# Reading a minibinder interface on a flavodoxin-like protein

A phenylalanine, sharing a helical stretch with two others, marks this site on a flavodoxin-like domain-containing protein from Bacillota. The binder is a helical miniprotein of 65 residues. Every structure and binding effect here comes from a computational model's assessment of the interface, not from measurement.

Target sequence: MKTLIIYGTKYGCTEKCAKILSEKLTEEVELYNLKEVNDIDISDYDKVIIGGSVYIGKIRKEVTKFCLRKLNELKGKKVGLFICCMADGEAAEKQLNDVFPKELMTNAIAKENFGGEFIFNKMNFFDRFIVKKVSKTDTDQSNIHIENINRFAQLMNNV

Starting binder sequence: MSPEERREMILAAAIRAFVRYLRREGYSPDEVLEIVRENGVEDYDVIPTEDEIFQTAIEEARALQ

Predicted structure:
């Protein structure tokens, strides 16, 4: 049995979280960055984990495109969904519920926010401007939710 | 108003605020347009047109007089 972790990352935090998650899964895992190829054959995977960064309420476009293109095939898979965003509480829950197709959200075995990072020297000028205005911070921030990754891995390992 | 329409309005307002900020920092309208183009705003689904960005930059110049 094989597990695919497929993700969209802008500045690398989502990739970091995907790698952490892969280390906690018990089955054979392949990691796939959606920037590298437009289409991937998922027929050989029993479990598919899909994740992406969220900026201004929108998950990376390549993640959305993958989900829609593979929607019918994904219905036959054991699916896990994650986001990486710096929002907490109700706001994070809302973003998690809003950014994936409803069919995937309804049937997903695991759904979590893994948290995020603001590493300003990696970010473009516009994104730095927005983060400074919204979060009222001018220093790098890392808030990766390891316990959420652990819970997600446990759910995916037990199916 | 749908959640997507609200998001689009917030994003458009954020881009306009960025343009005004750049004008106040001394960038010309042409420089503002170039900065907006180069900084990946097309990663978001909704962006103001080049004409709207330019008009916003001109309006901010008048406000600073």

Each mutant is made from the working design, the best binder so far, and compared with it.

## Mutant 1

Problem: Binder Asn39 rests against target Phe125, and binder Asp45 forms a salt bridge with target Lys58. Do Asn39Phe and Asp45Tyr bring about stronger predicted binding?

Solution: No, predicted binding weakens. The mutant cannot be placed reliably on the target. Either ring may be too bulky, but their effects cannot be separated.

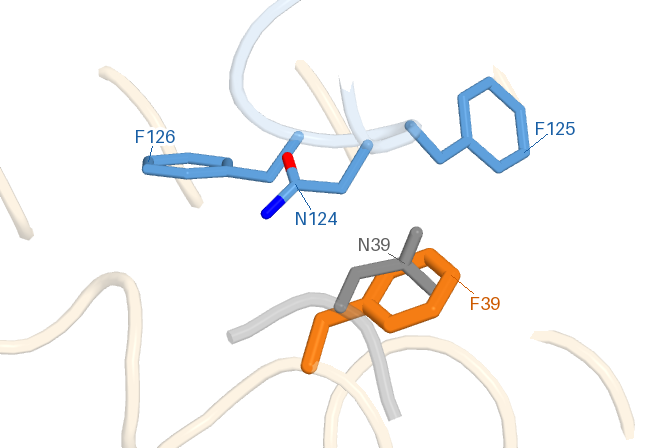
Asn39Phe overlaid on the earlier pose, with the old side chain gray, the new one orange, and target Asn124, Phe125 and Phe126 blue. Throughout, dashed lines are the polar contacts of just the one model drawn; the discussion ignores those that don't recur across predictions.

## Mutant 2

Problem: Binder Glu8 has no steady contact, and Gly40 only grazes target Asn124. True or false: Glu8Gln with Gly40Val would cost some predicted binding.

Solution: False; predicted binding improves greatly, and both mutations are kept. Val40 meets target Phe126, as does binder Ala14, while binder Tyr27 reaches target Phe125. Valine probably supplies nonpolar surface that glycine lacks, though Gln8, still without a contact, may contribute.

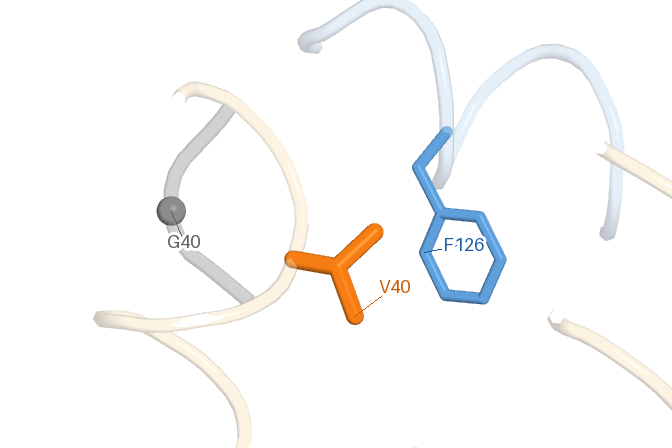
Gly40Val beside target Phe126, with the old binder overlaid on the new pose.

## Mutant 3

Problem: Binder Phe18 nestles among target Phe125, Phe126 and Phe129, while binder Asp45 pairs with target Lys58 and Lys61. Do Phe18Trp and Asp45Lys reduce predicted binding?

Solution: Yes, they reduce it sharply, and no dependable pose emerges. Tryptophan may overfill the aromatic cluster, and lysine may be repelled by the target's lysines.

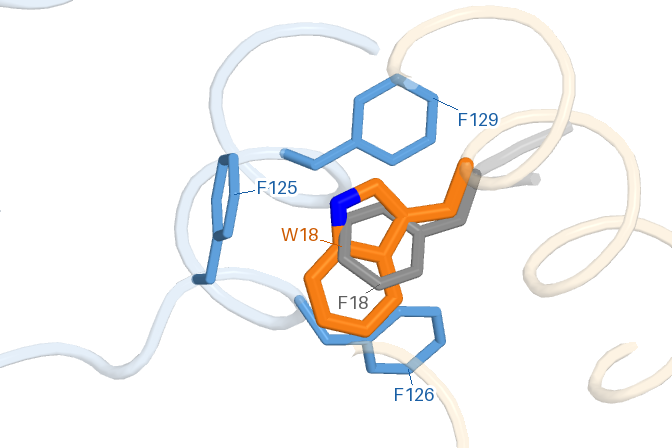
Phe18Trp overlaid on the earlier pose, with target Phe125, Phe126 and Phe129.

## Mutant 4

Problem: Binder Ile10 brushes target Ile56, and binder Asn39 touches and hydrogen-bonds to target Asn124 and Phe125. In which direction do Ile10Met and Asn39Gln push predicted binding?

Solution: Nowhere; it stays about level, and neither is kept. Met10 remains peripheral, while Gln39 bonds to the backbone of target Phe125 and Phe126. The longer amide seems an adequate substitute, although binder Tyr21, Leu22 and Asp43 lose some packing.

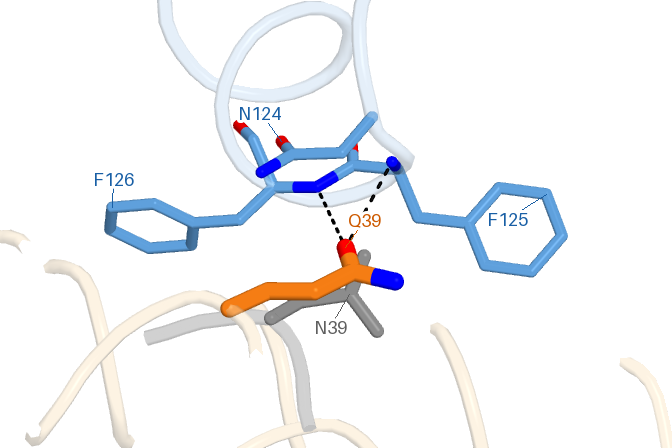
Asn39Gln with target Asn124, Phe125 and Phe126.

## Mutant 5

Problem: Binder Arg7 lies along target Ile56, Gly57 and Lys58, and binder Ile35 touches target Phe125. A colleague expects Arg7Trp with Ile35Tyr to bind more poorly. Does the prediction agree?

Solution: Yes, by a wide margin. Trp7 hydrogen-bonds to the backbone of target Ile56, and Tyr35 retains its partner. However, binder Tyr27 loses target Phe125, and binder Glu4 replaces Asp45 in pairing with target Lys58. The larger rings may shift the binder's seating.

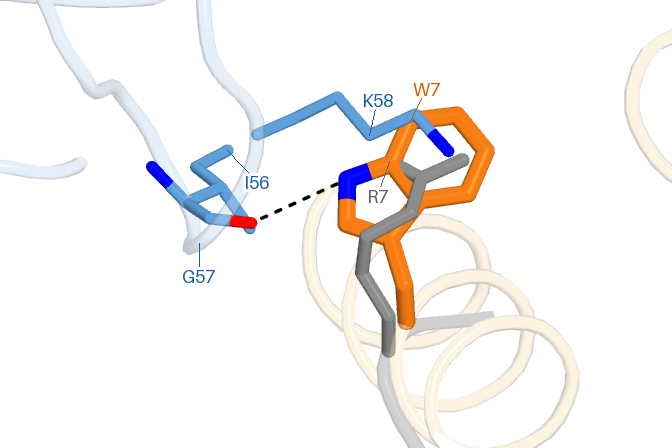
Arg7Trp with target Ile56, Gly57 and Lys58.

## Mutant 6

Problem: On the binder's first helix, Leu11 skims target Ile56 and Phe126, and Ile15 presses against that phenylalanine. Do Leu11Phe and Ile15Tyr leave predicted binding unchanged?

Solution: No, it goes down. Phe11 engages target Ile56 and Lys58, but Tyr15 hardly reaches target Phe126, and binder Asp45 loses its bridge to target Lys58. The added packing may not repay the looser fit around the phenylalanine.

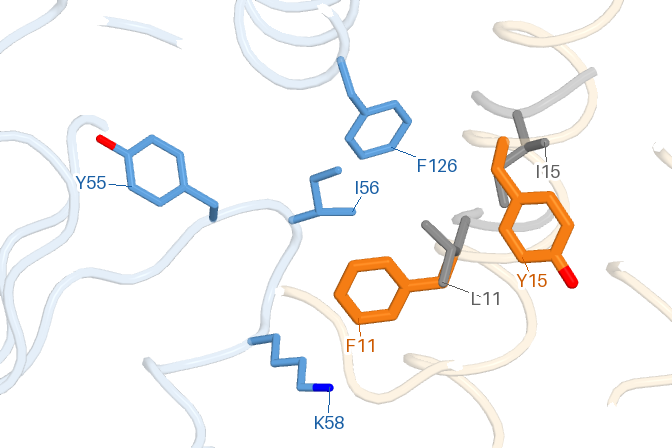
Leu11Phe and Ile15Tyr with target Tyr55, Ile56, Lys58 and Phe126.

## Mutant 7

Problem: Binder Leu22 sits against target Phe125. Does Leu22Phe bring about stronger predicted binding?

Solution: No, predicted binding weakens severely, leaving no trustworthy pose. This lone mutation suggests that a rigid ring cannot fit where leucine does, even though both are hydrophobic.

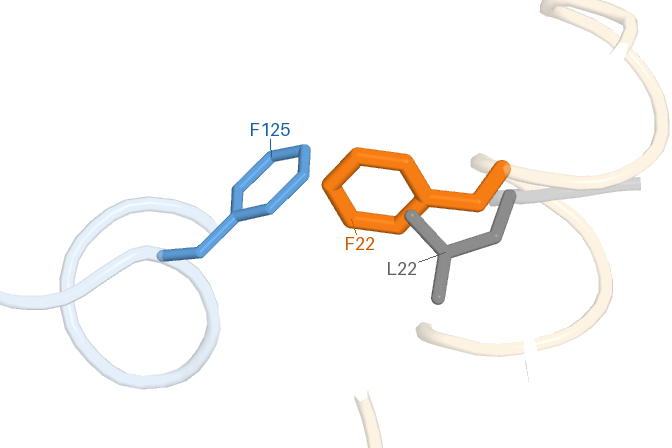
Leu22Phe overlaid on the earlier pose, with target Phe125.

## Mutant 8

Problem: Pro48, in a binder loop, makes no lasting contact with the target. True or false: Pro48Leu would cost some predicted binding.

Solution: False; the binder gains predicted binding, and Leu48 joins the working design. Leucine has no steady partner either, so contacts do not explain the gain. Removing proline's backbone constraint may let the loop settle better.

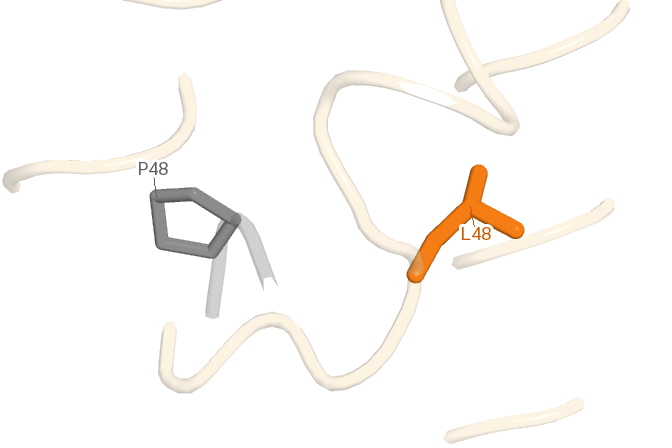
Pro48Leu, with the old binder overlaid on the new pose and no target residue near enough to draw.

## Mutant 9

Problem: Ile58, on the binder's third helix, has no steady target partner. Does Ile58Arg reduce predicted binding?

Solution: No, it roughly holds, and the working design stays as it is. Arginine also remains off the interface, which probably explains why its charge is tolerated.

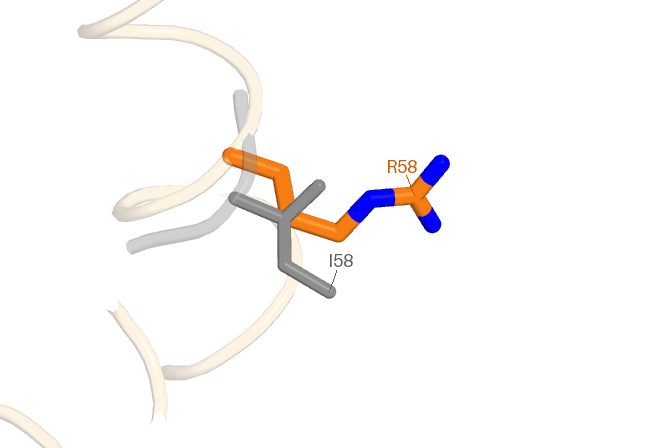
Ile58Arg, with no target residue near enough to draw.

## Mutant 10

Problem: Tyr27, in a binder loop, leans on target Phe125, while binder Val41 has no steady contact. In which direction do Tyr27Val and Val41Ala push predicted binding?

Solution: Downward. Neither new residue holds a contact, and binder Tyr21 and Leu22 also lose target Phe125. Uncovering that ring is a plausible cause.

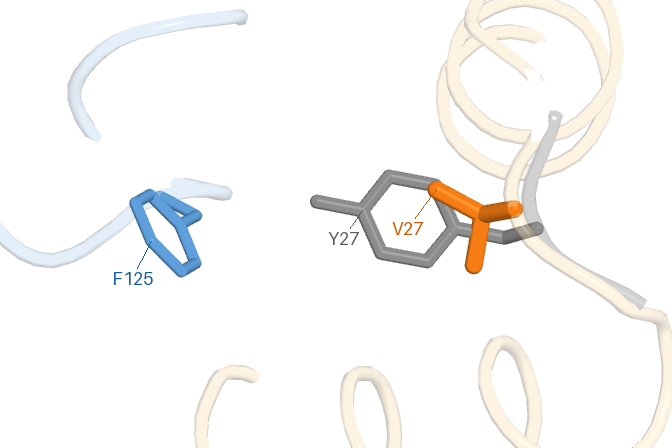
Tyr27Val with target Phe125.

## Mutant 11

Problem: Binder Tyr27 touches target Phe125, and binder Asp43 forms salt bridges with target Lys10 and Arg60. A colleague expects poorer binding from Tyr27Val with Asp43Glu. Is that the prediction?

Solution: Yes, predicted binding falls. Glu43 preserves both bridges, whereas Val27 again falls short of the target. Suspicion rests on the lost tyrosine, although that mutation is never tested alone.

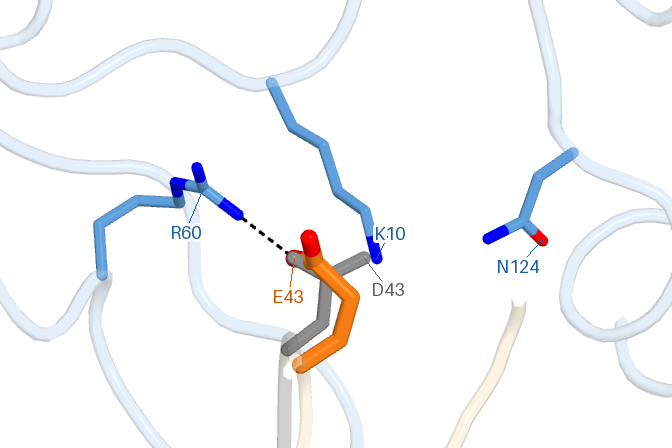
Asp43Glu with target Lys10, Arg60 and Asn124.

## Mutant 12

Problem: Binder Glu42 makes a backbone hydrogen bond to target Lys61. Binder Tyr44 contacts target Tyr55, Ile56 and Phe126 and hydrogen-bonds to Asp127. Do Glu42Asp and Tyr44Phe leave predicted binding unchanged?

Solution: No, it drops. Phe44 keeps the packing but lacks the hydroxyl for target Asp127, and Asp42 merely brushes target Lys61. Either missing hydrogen bond could account for the loss.

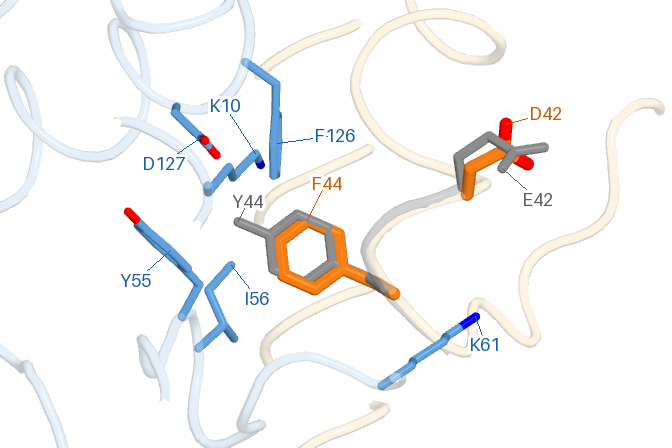
Tyr44Phe and Glu42Asp with target Lys10, Tyr55, Ile56, Lys61, Phe126 and Asp127.

## Mutant 13

Problem: Binder Arg7 follows target Ile56, Gly57 and the like-charged Lys58, while binder Asp43 pairs with target Lys10 and Arg60. Do Arg7Met and Asp43Phe strengthen predicted binding?

Solution: No, it weakens. Met7 loses target Ile56, and Phe43 touches its basic neighbors without salt bridges. Other contacts rearrange too. The lost charge pairing may outweigh any relief from repulsion.

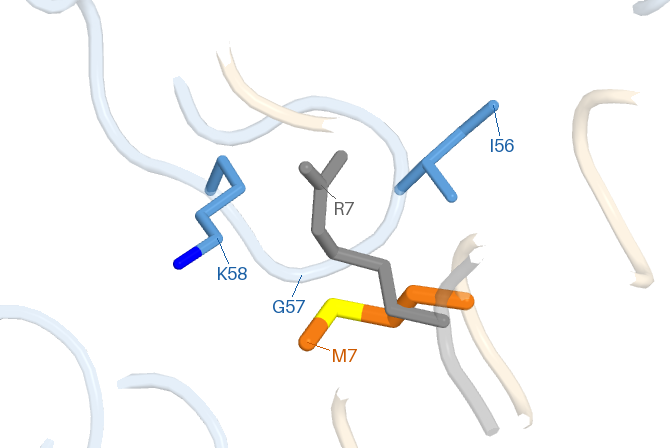
Arg7Met with target Ile56, Gly57 and Lys58.

## Mutant 14

Problem: Binder Phe18 contacts target Phe125, Phe126 and Phe129, and binder Asn39 hydrogen-bonds to target Asn124 and Phe125. True or false: Phe18Leu with Asn39Phe would cost predicted binding.

Solution: True, much of it is lost, and the pose becomes uncertain. Leucine may underfill the aromatic cluster, while phenylalanine cannot reproduce an amide's hydrogen bonding.

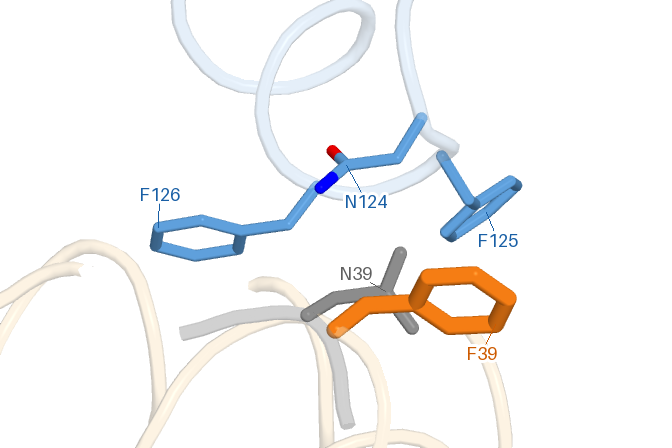
Asn39Phe with target Asn124, Phe125 and Phe126.

## Mutant 15

Problem: Binder Ala14 touches target Phe126, and binder Asp45 pairs with target Lys58. Do Ala14Leu and Asp45Ala reduce predicted binding?

Solution: No, they increase it, and both are kept. Leu14 spans target Phe126 and Ile130, binder Ala17 reaches target Lys133, and binder Val46 meets target Lys58 and Lys61. This extra packing probably outweighs losing the salt bridge and binder Tyr27's contact.

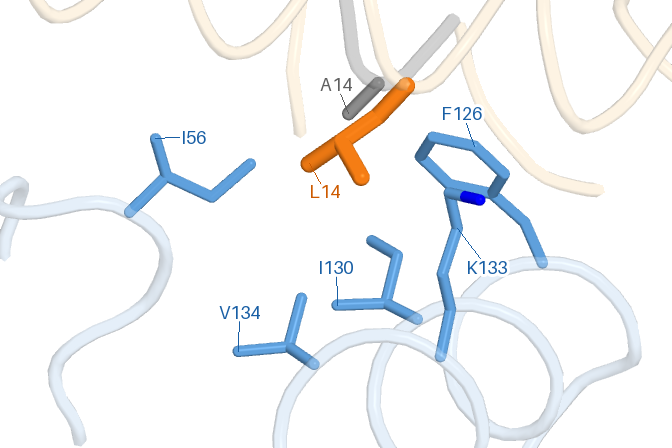
Ala14Leu with target Ile56, Phe126, Ile130, Lys133 and Val134.

## Mutant 16

Problem: Binder Tyr21 covers target Phe125 and Phe129, while binder Ala45 has no steady partner. In which direction do Tyr21Glu and Ala45Asp push predicted binding?

Solution: Downward. Asp45 regains its bridge to target Lys58, but Glu21 retains only target Phe129, and binder Arg7, Leu11 and Ala17 lose some packing. A carboxylate probably suits this aromatic surface poorly.

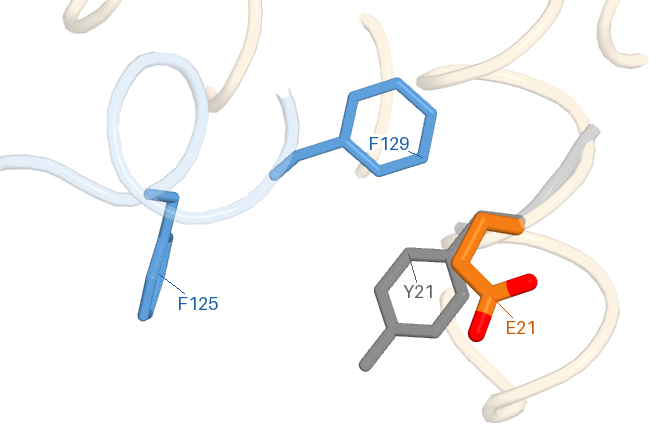
Tyr21Glu with target Phe125 and Phe129.

## What this target wants

The best design is mutant 15, which carries Glu8Gln, Ala14Leu, Gly40Val, Asp45Ala and Pro48Leu and is predicted to bind far better than the start.

Final binder sequence: MSPEERRQMILAALIRAFVRYLRREGYSPDEVLEIVRENVVEDYAVILTEDEIFQTAIEEARALQ

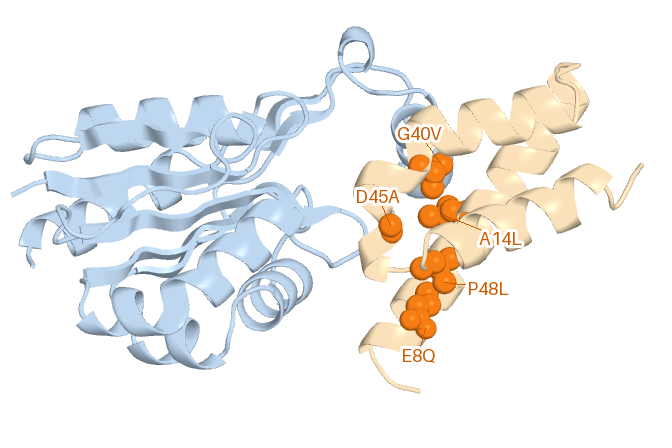
The final complex, with the target pale blue, the binder pale orange, and side chains that differ from the start as orange spheres.

The predictions favor a snug hydrophobic cover over target Phe125, Phe126, Phe129 and Ile130. The binder supplies it with aromatic Phe18 and Tyr21, surrounded by aliphatic Leu11, Leu14, Ile15, Leu22, Ile35 and Val40.

At the rim, they favor an amide at binder position 39 for the target backbone, an acid at 43 for target Lys10 and Arg60, and tyrosine at 44 for target Asp127. Binder Arg7 is worth retaining, the salt bridge from position 45 appears dispensable, and leucine outperforms proline at 48.

They disfavor new aromatic rings at binder positions already packing or hydrogen-bonding, resizing Phe18, and placing an acid at 21. Most of these preferences rest on paired mutations; those at positions 22 and 48 are tested alone.